# Nanobody substitutions against RsfS

The target is the ribosomal silencing factor RsfS from Candidatus Schekmanbacteria.

Target sequence: MQAVQFALDKKAEEPVVFDVRKFTSIADYFFICHGNSDRQVKAITENIIEQFKNTGIKHLSAEGFGQCTWVILDYSDVIVHVFRKEERDYYNLEGLWGDATRVKIATAKKQG

Starting nanobody, numbered sequentially rather than by an antibody scheme: EVQLVESGGGLVQAGGSLRLSCVASGIPVSFIILAWYRQPPGNERDWVATIFLGRTDYADSVKGRFTVSRDNAKNTLYLQMNSLEPEDTATYYCWDEERKIWGQGTLVTVSS

Co-folded model of the target and the binder:
């Protein structure tokens, strides 16, 4: 769940986590969020990368940095999807994985 | 709309090699979970290989002989098949795991 907090620090919107272990062998969890612009997508993505790097964790691979309309970060057990909102709506990964269990995001708002 | 079109099938002698292509439209191949399946005559479709980002996985029966790859500029998924055996005879299909879309298939026949 660290990725969720890293994304929220840069105002990622509508974060969801799917437990996909019963549906694919690719990963355990898909984390999906969006930013409202390509610049916000870039900021969210860079913060996730930097914060994981600070804890000694480096993504295995990544795609989409050039345009930042859909960025995917491969953290092995967790696949992070940072969309621009238009692309999130268009590609509708949430609909594709709608049968997977949504993991409760345990970030109770303490100050907010 | 996402569409997948396979090509490259044909007749090859045992021990030979063949490269199949799957051209995608409507979505970048580098962003999606893609797989190859094959359907031997009279049998069900069997999983062959999966590629997602920089990760690949293979069925035990093809490990060391088959290699999946992709060319992002051509939006194409490849299956390089080496050391072919008659048991590899099948119609090979490209599969978008997330959207549940099959290509039309391409027939590979391996003669002894």

All structures and effects on binding come from a prediction model and are presumably fair guesses, but none has been measured.

1. F31K replaces a CDR1 phenylalanine that lies against target Glu63, Gly64, Trp70 and Ile72. By the model, the variant is more likely to bind than the starting design, and it becomes the baseline. Lys31 keeps all these contacts except Gly64 and adds a hydrogen bond to the backbone of target Trp70. That bond, which a phenyl ring cannot make, may explain the gain.

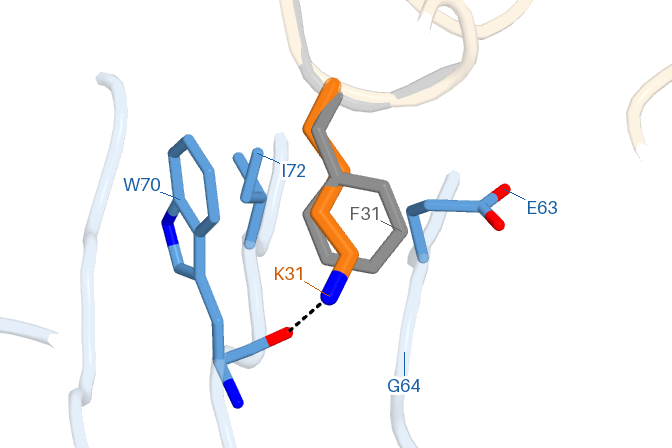
F31K, with the old side chain in gray, the new one in orange, and target Glu63, Gly64, Trp70 and Ile72 in blue. Dashes in these pictures mark polar contacts in a single prediction; the text counts only contacts that most of the models share.

2. K31P+G54N changes that lysine and a CDR2 glycine that grazes target Ser61. The model rates the pair less likely to bind. Binder Asn54 rests on Ser61 and framework Arg70 gains a salt bridge to target Glu63, but Pro31 loses the Glu63 contact and the bond to Trp70. Those losses are a plausible cause, though neither substitution is tested alone.

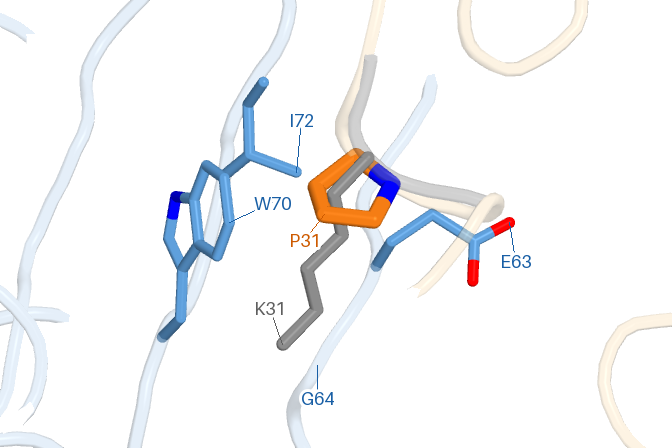
K31P beside target Glu63, Gly64, Trp70 and Ile72.

3. K31W puts tryptophan in place of the same lysine, which touches target Glu63, Trp70 and Ile72. Binding is predicted to be far less likely, and the nanobody cannot be placed with confidence. The rigid indole may be too bulky for this site.

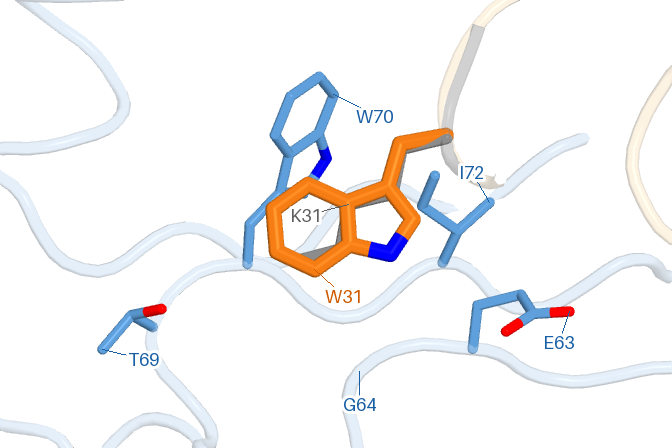
K31W beside target Glu63, Gly64, Thr69, Trp70 and Ile72.

4. R55Q alters a CDR2 arginine that forms a salt bridge with target Asp74, leans on Ile26 and hydrogen-bonds to its backbone. This variant is far less likely to bind, by the model, and has no reliable pose. Glutamine is shorter and neutral, so it presumably cannot replace the pairing with Asp74.

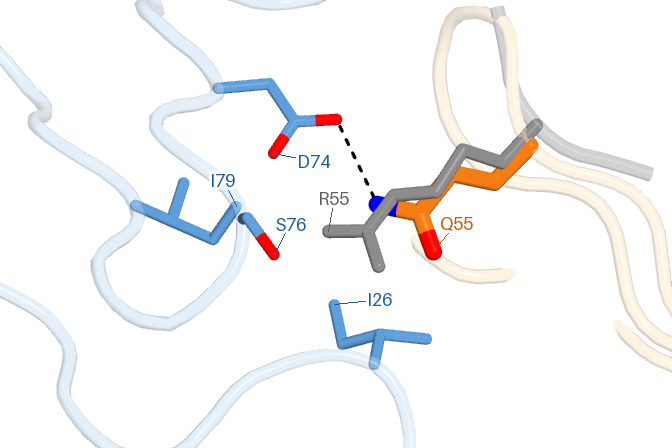
R55Q with target Ile26, Asp74, Ser76 and Ile79.

5. E97R reverses the charge of a CDR3 glutamate that hydrogen-bonds to target Thr24. The modelled likelihood of binding is about the same, and the baseline keeps Glu97. Arg97 bonds to the backbone of target Phe23 and lies against target Trp97, apparently trading one interaction for others of similar worth.

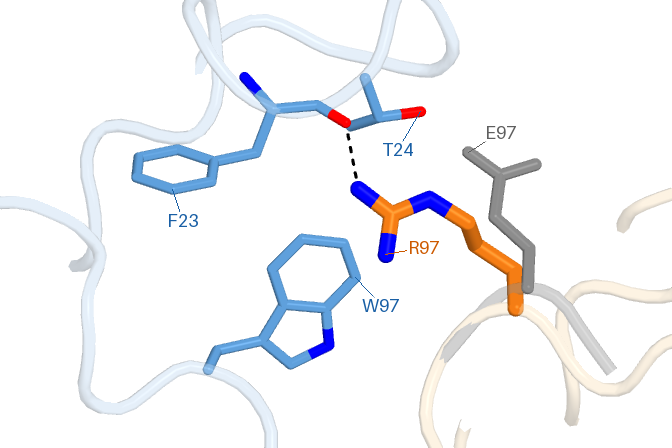
E97R near target Phe23, Thr24 and Trp97.

6. G26R adds a long side chain to CDR1, where glycine only brushes target Tyr91. The model finds the variant about as likely to bind as the baseline, so Gly26 stays. Arg26 hydrogen-bonds to target Tyr90, which perhaps only repays the cost of immobilizing a flexible side chain.

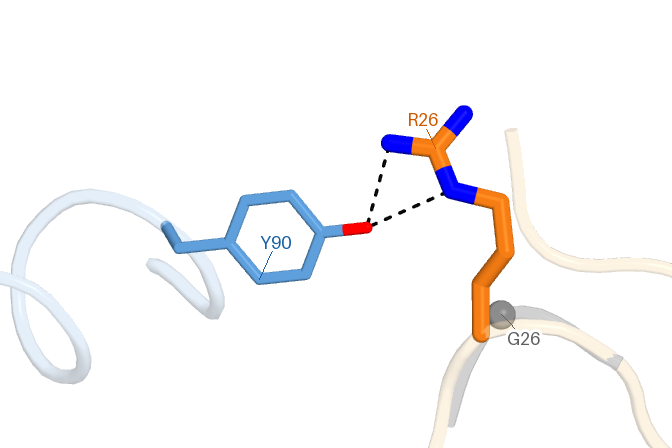
G26R next to target Tyr90.

7. F52L+G54R changes two CDR2 residues: Phe52, which sits on target Ile26 and Ile79, and Gly54, at the edge of target Ser61. Together they make binding more likely in the model, and both enter the baseline. Leu52 keeps both isoleucines and adds target Phe30, while Arg54 packs against Ser61. Elsewhere, binder Arg55 meets target Ser76, binder Asp57 bonds to target Ser25, and binder Arg70 pairs with target Glu63. Leucine may fit the hydrophobic patch better, but the credit cannot be divided.

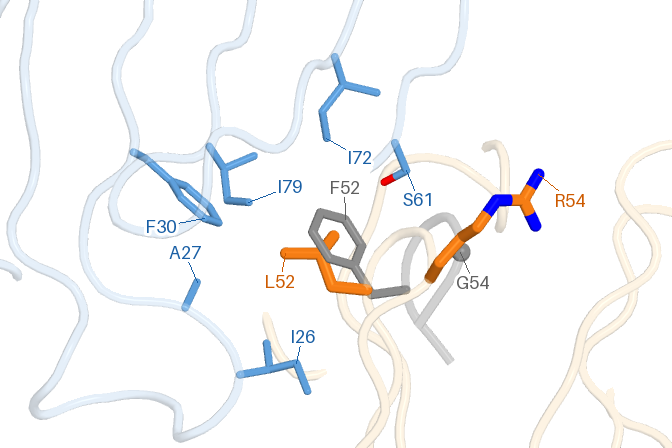
F52L+G54R among target Ile26, Ala27, Phe30, Ser61, Ile72 and Ile79.

8. L53S shortens a CDR2 leucine in contact with target Glu63, Ile72 and Asp74. The result is less likely to bind, by the model. Ser53 gives up that packing for a hydrogen bond to target Ser61, which suggests that covering this surface is worth more than a small polar contact.

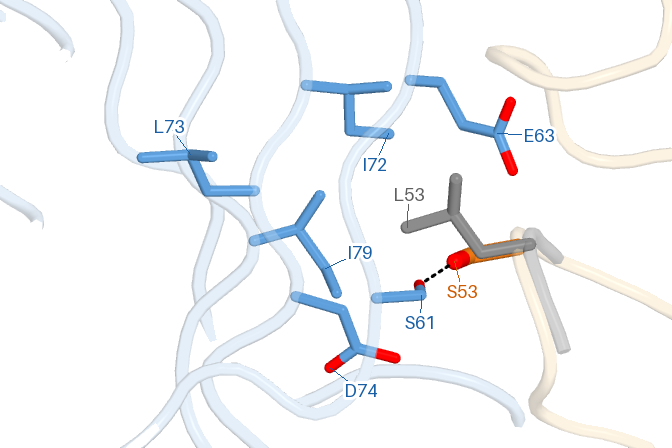
L53S with target Ser61, Glu63, Ile72, Leu73, Asp74 and Ile79.

9. L52W+E98S replaces the leucine on target Ile26, Phe30 and Ile79, along with a CDR3 glutamate that touches and hydrogen-bonds to target Trp97. The model judges binding far less likely and gives no dependable pose. Crowding by the tryptophan, loss of the glutamate's bond, or both could be responsible.

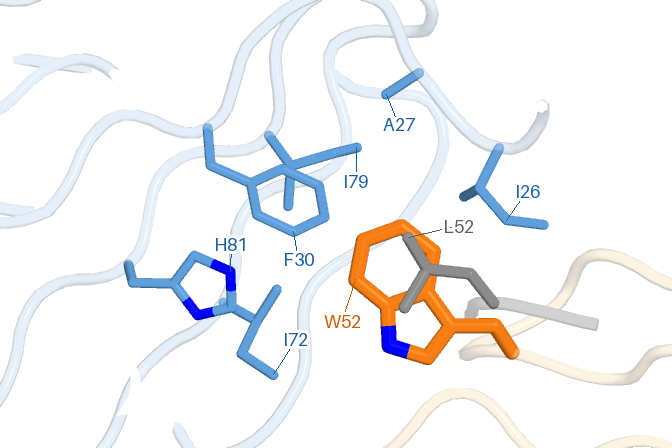
L52W among target Ile26, Ala27, Phe30, Ile72, Ile79 and His81.

10. S30E puts an acidic residue in CDR1, where serine touches target Glu63. By the model this variant is more likely to bind, and it is carried forward as the baseline. Glu30 still touches Glu63, bringing like charges close, and binder Asp57 loses its bond to target Ser25. These contacts do not explain the gain.

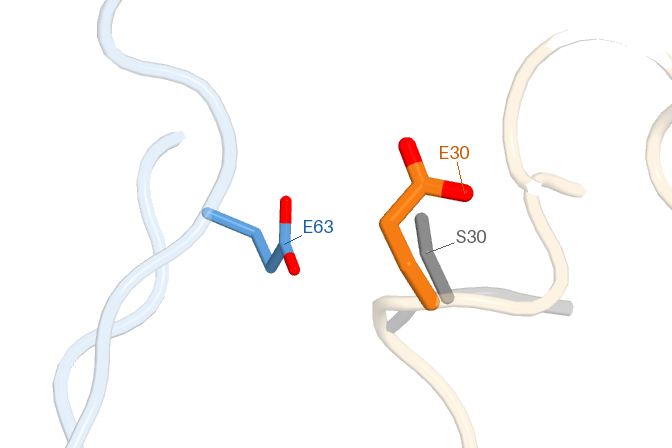
S30E next to target Glu63.

11. P28A+R54G removes a CDR1 proline resting on target Trp70 and Tyr91, and the arginine lying against target Ser61. Predicted binding becomes far less likely. Ala28 makes no lasting contact, Gly54 hardly reaches Ser61, and binder Lys31 loses target Glu63. New packing elsewhere, including binder Ile33 and Leu52 on target Phe30, seems not to compensate. Either substitution could also loosen its loop.

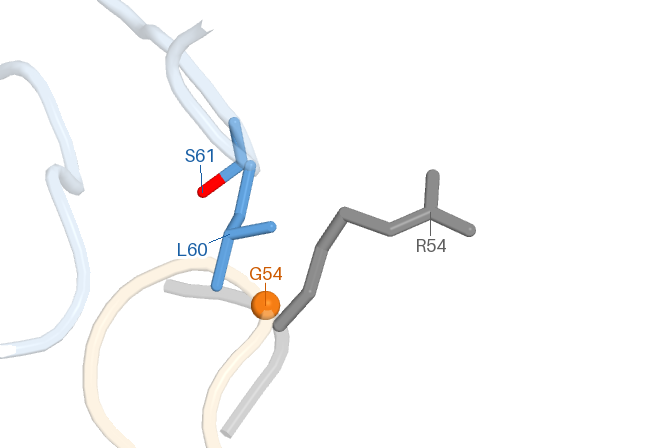
R54G beside target Leu60 and Ser61.

12. R55K+E98R exchanges the arginine that holds target Asp74 and the backbones of Ile26 and Ser76, and the glutamate bonded to target Trp97. The pair is far less likely to bind, according to the model. Lys55 keeps the salt bridge and the Ser76 bond but loses the Ile26 bond. Arg98 bonds to the backbone of target Leu96 and pairs with target Asp99, while the bonds to target Trp97 and, from binder Glu97, to target Thr24 disappear. Lysine may lack the spread of donors that arginine offers, although the CDR3 change could matter as much.

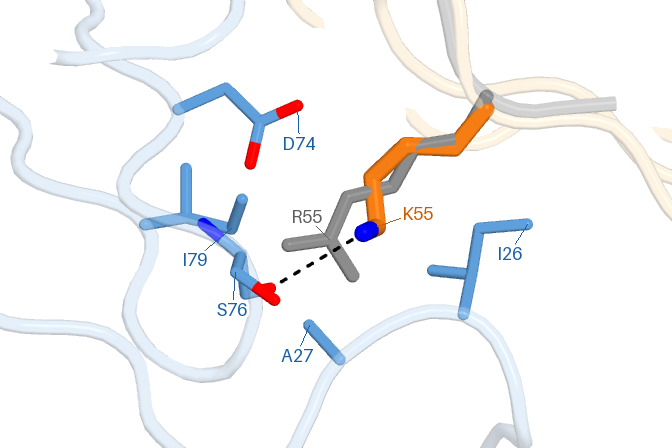
R55K with target Ile26, Ala27, Asp74, Ser76 and Ile79.

13. I33L+R55W changes a CDR1 isoleucine touching target Thr24, Ile26 and Trp97, together with the arginine paired with target Asp74. In the model, binding is far less likely, and no convincing pose emerges. Tryptophan cannot form the salt bridge, which is a probable cause, and the effect of Leu33 alone is unknown.

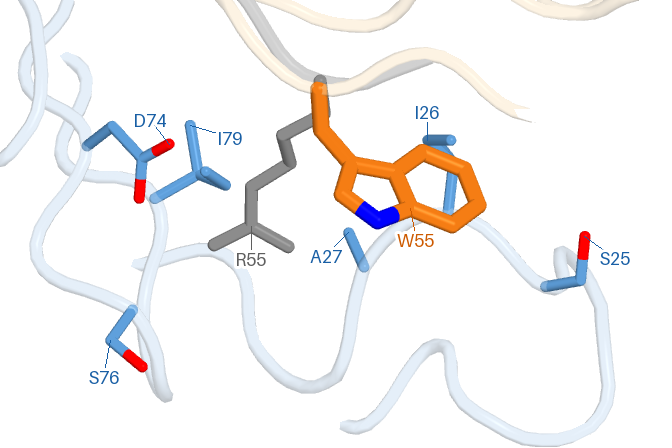
R55W, overlaid on the earlier design's pose, with target Ser25, Ile26, Ala27, Asp74, Ser76 and Ile79.

14. R55Y changes only that arginine, with its links to target Ile26, Asp74 and Ser76. The model again finds binding far less likely and cannot settle on a pose. As with glutamine, a neutral hydrogen-bonding side chain appears unable to stand in for the charged guanidinium group.

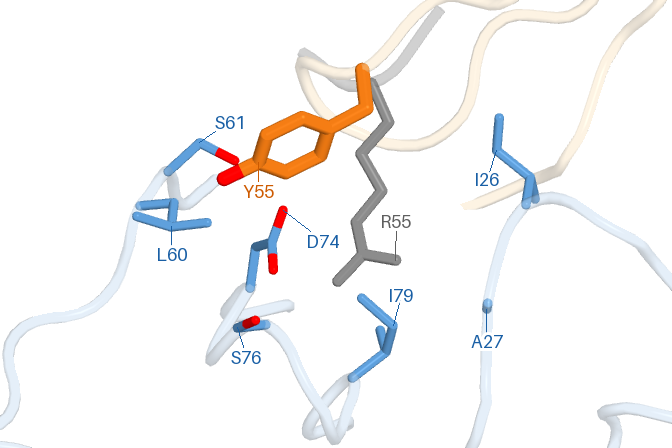
R55Y, overlaid on the earlier design's pose, with target residues including Ile26, Asp74, Ser76 and Ile79.

15. L52Y places an aromatic ring where leucine contacts target Ile26 and Ile79. This makes the nanobody less likely to bind, by the model. Tyr52 keeps both contacts, but binder Ile33 loses target Thr24 and Trp97, and binder Thr50 loses target Ile26. The larger ring may hold its neighbors away from the target.

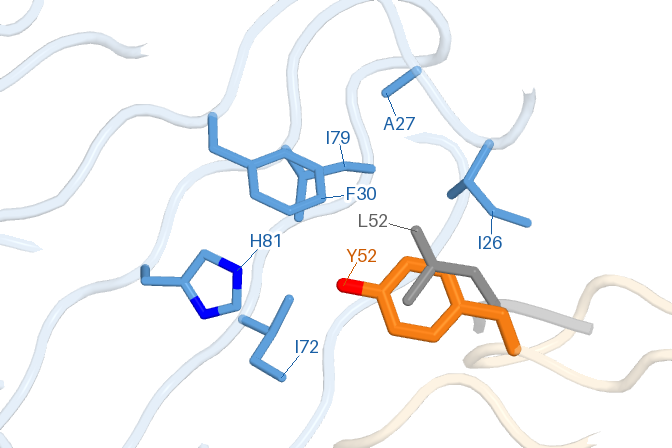
L52Y among target Ile26, Ala27, Phe30, Ile72, Ile79 and His81.

16. G26I+E97L puts hydrophobic side chains in place of the glycine that skims target Tyr91 and the glutamate bonded to target Thr24. The variant is computed to be far less likely to bind. Binder Ile26 meets target Tyr90, and Leu97 touches target Thr24 and Phe30 without the hydrogen bond. Binder Ile33 also loses Thr24, and framework Asn72 loses its bond to target Glu63. The lost polar contacts may outweigh the new packing, but neither substitution can be singled out.

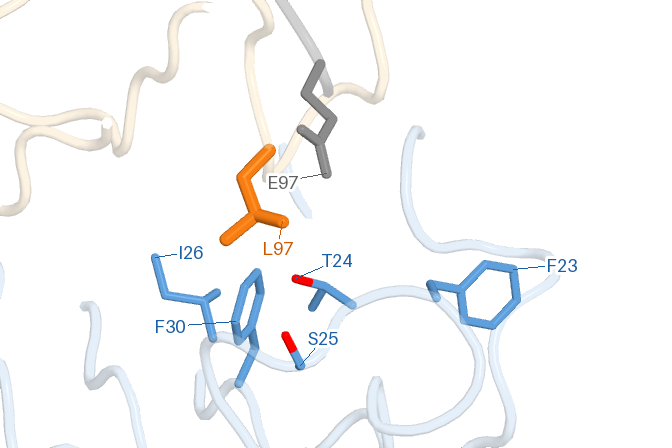
E97L near target Phe23, Thr24, Ser25, Ile26 and Phe30.

The best design is variant 10, which carries S30E+F31K+F52L+G54R. By the model it is far more likely to bind than the starting nanobody, and its interface is predicted with moderate confidence.

Final sequence: EVQLVESGGGLVQAGGSLRLSCVASGIPVEKIILAWYRQPPGNERDWVATILLRRTDYADSVKGRFTVSRDNAKNTLYLQMNSLEPEDTATYYCWDEERKIWGQGTLVTVSS

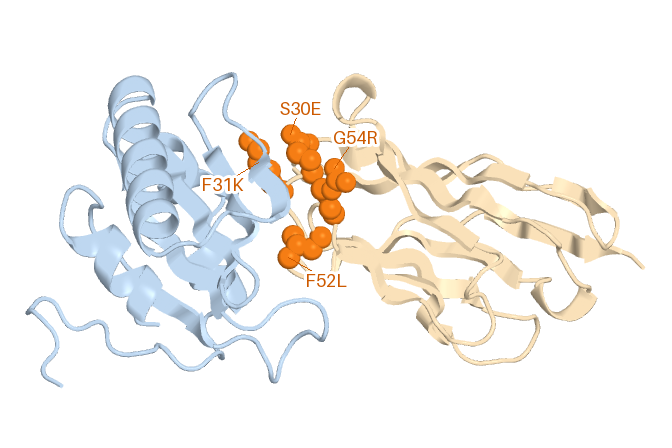
The final complex, with the target in pale blue, the binder in pale orange and the side chains that differ from the start as orange spheres.

The predictions favor a binder anchored by Arg55, which pairs with target Asp74 and bonds to the target backbone at Ile26 and Ser76. Beside it they favor medium-sized aliphatic residues: Leu52 on target Ile26 and Ile79, and Leu53 on target Ile72. Binder Arg54 covers target Ser61, though its value is seen only in paired substitutions.

In CDR1, the preferred residue at position 31 is lysine, which both packs against target Trp70 and bonds to its backbone. Glu30 is favored for unclear reasons. The predictions also support keeping binder Pro28 and Ile33 for packing, and Glu97 and Glu98 for hydrogen bonds to target Thr24 and Trp97, although that evidence comes from pairs. Arginine is tolerated at binder positions 26 and 97 without predicted benefit.

The changes to avoid, by the model, are replacing Arg55, putting tryptophan at position 31 or large aromatic rings at 52, shrinking Leu53 to serine, and trimming Pro28 and Arg54 together.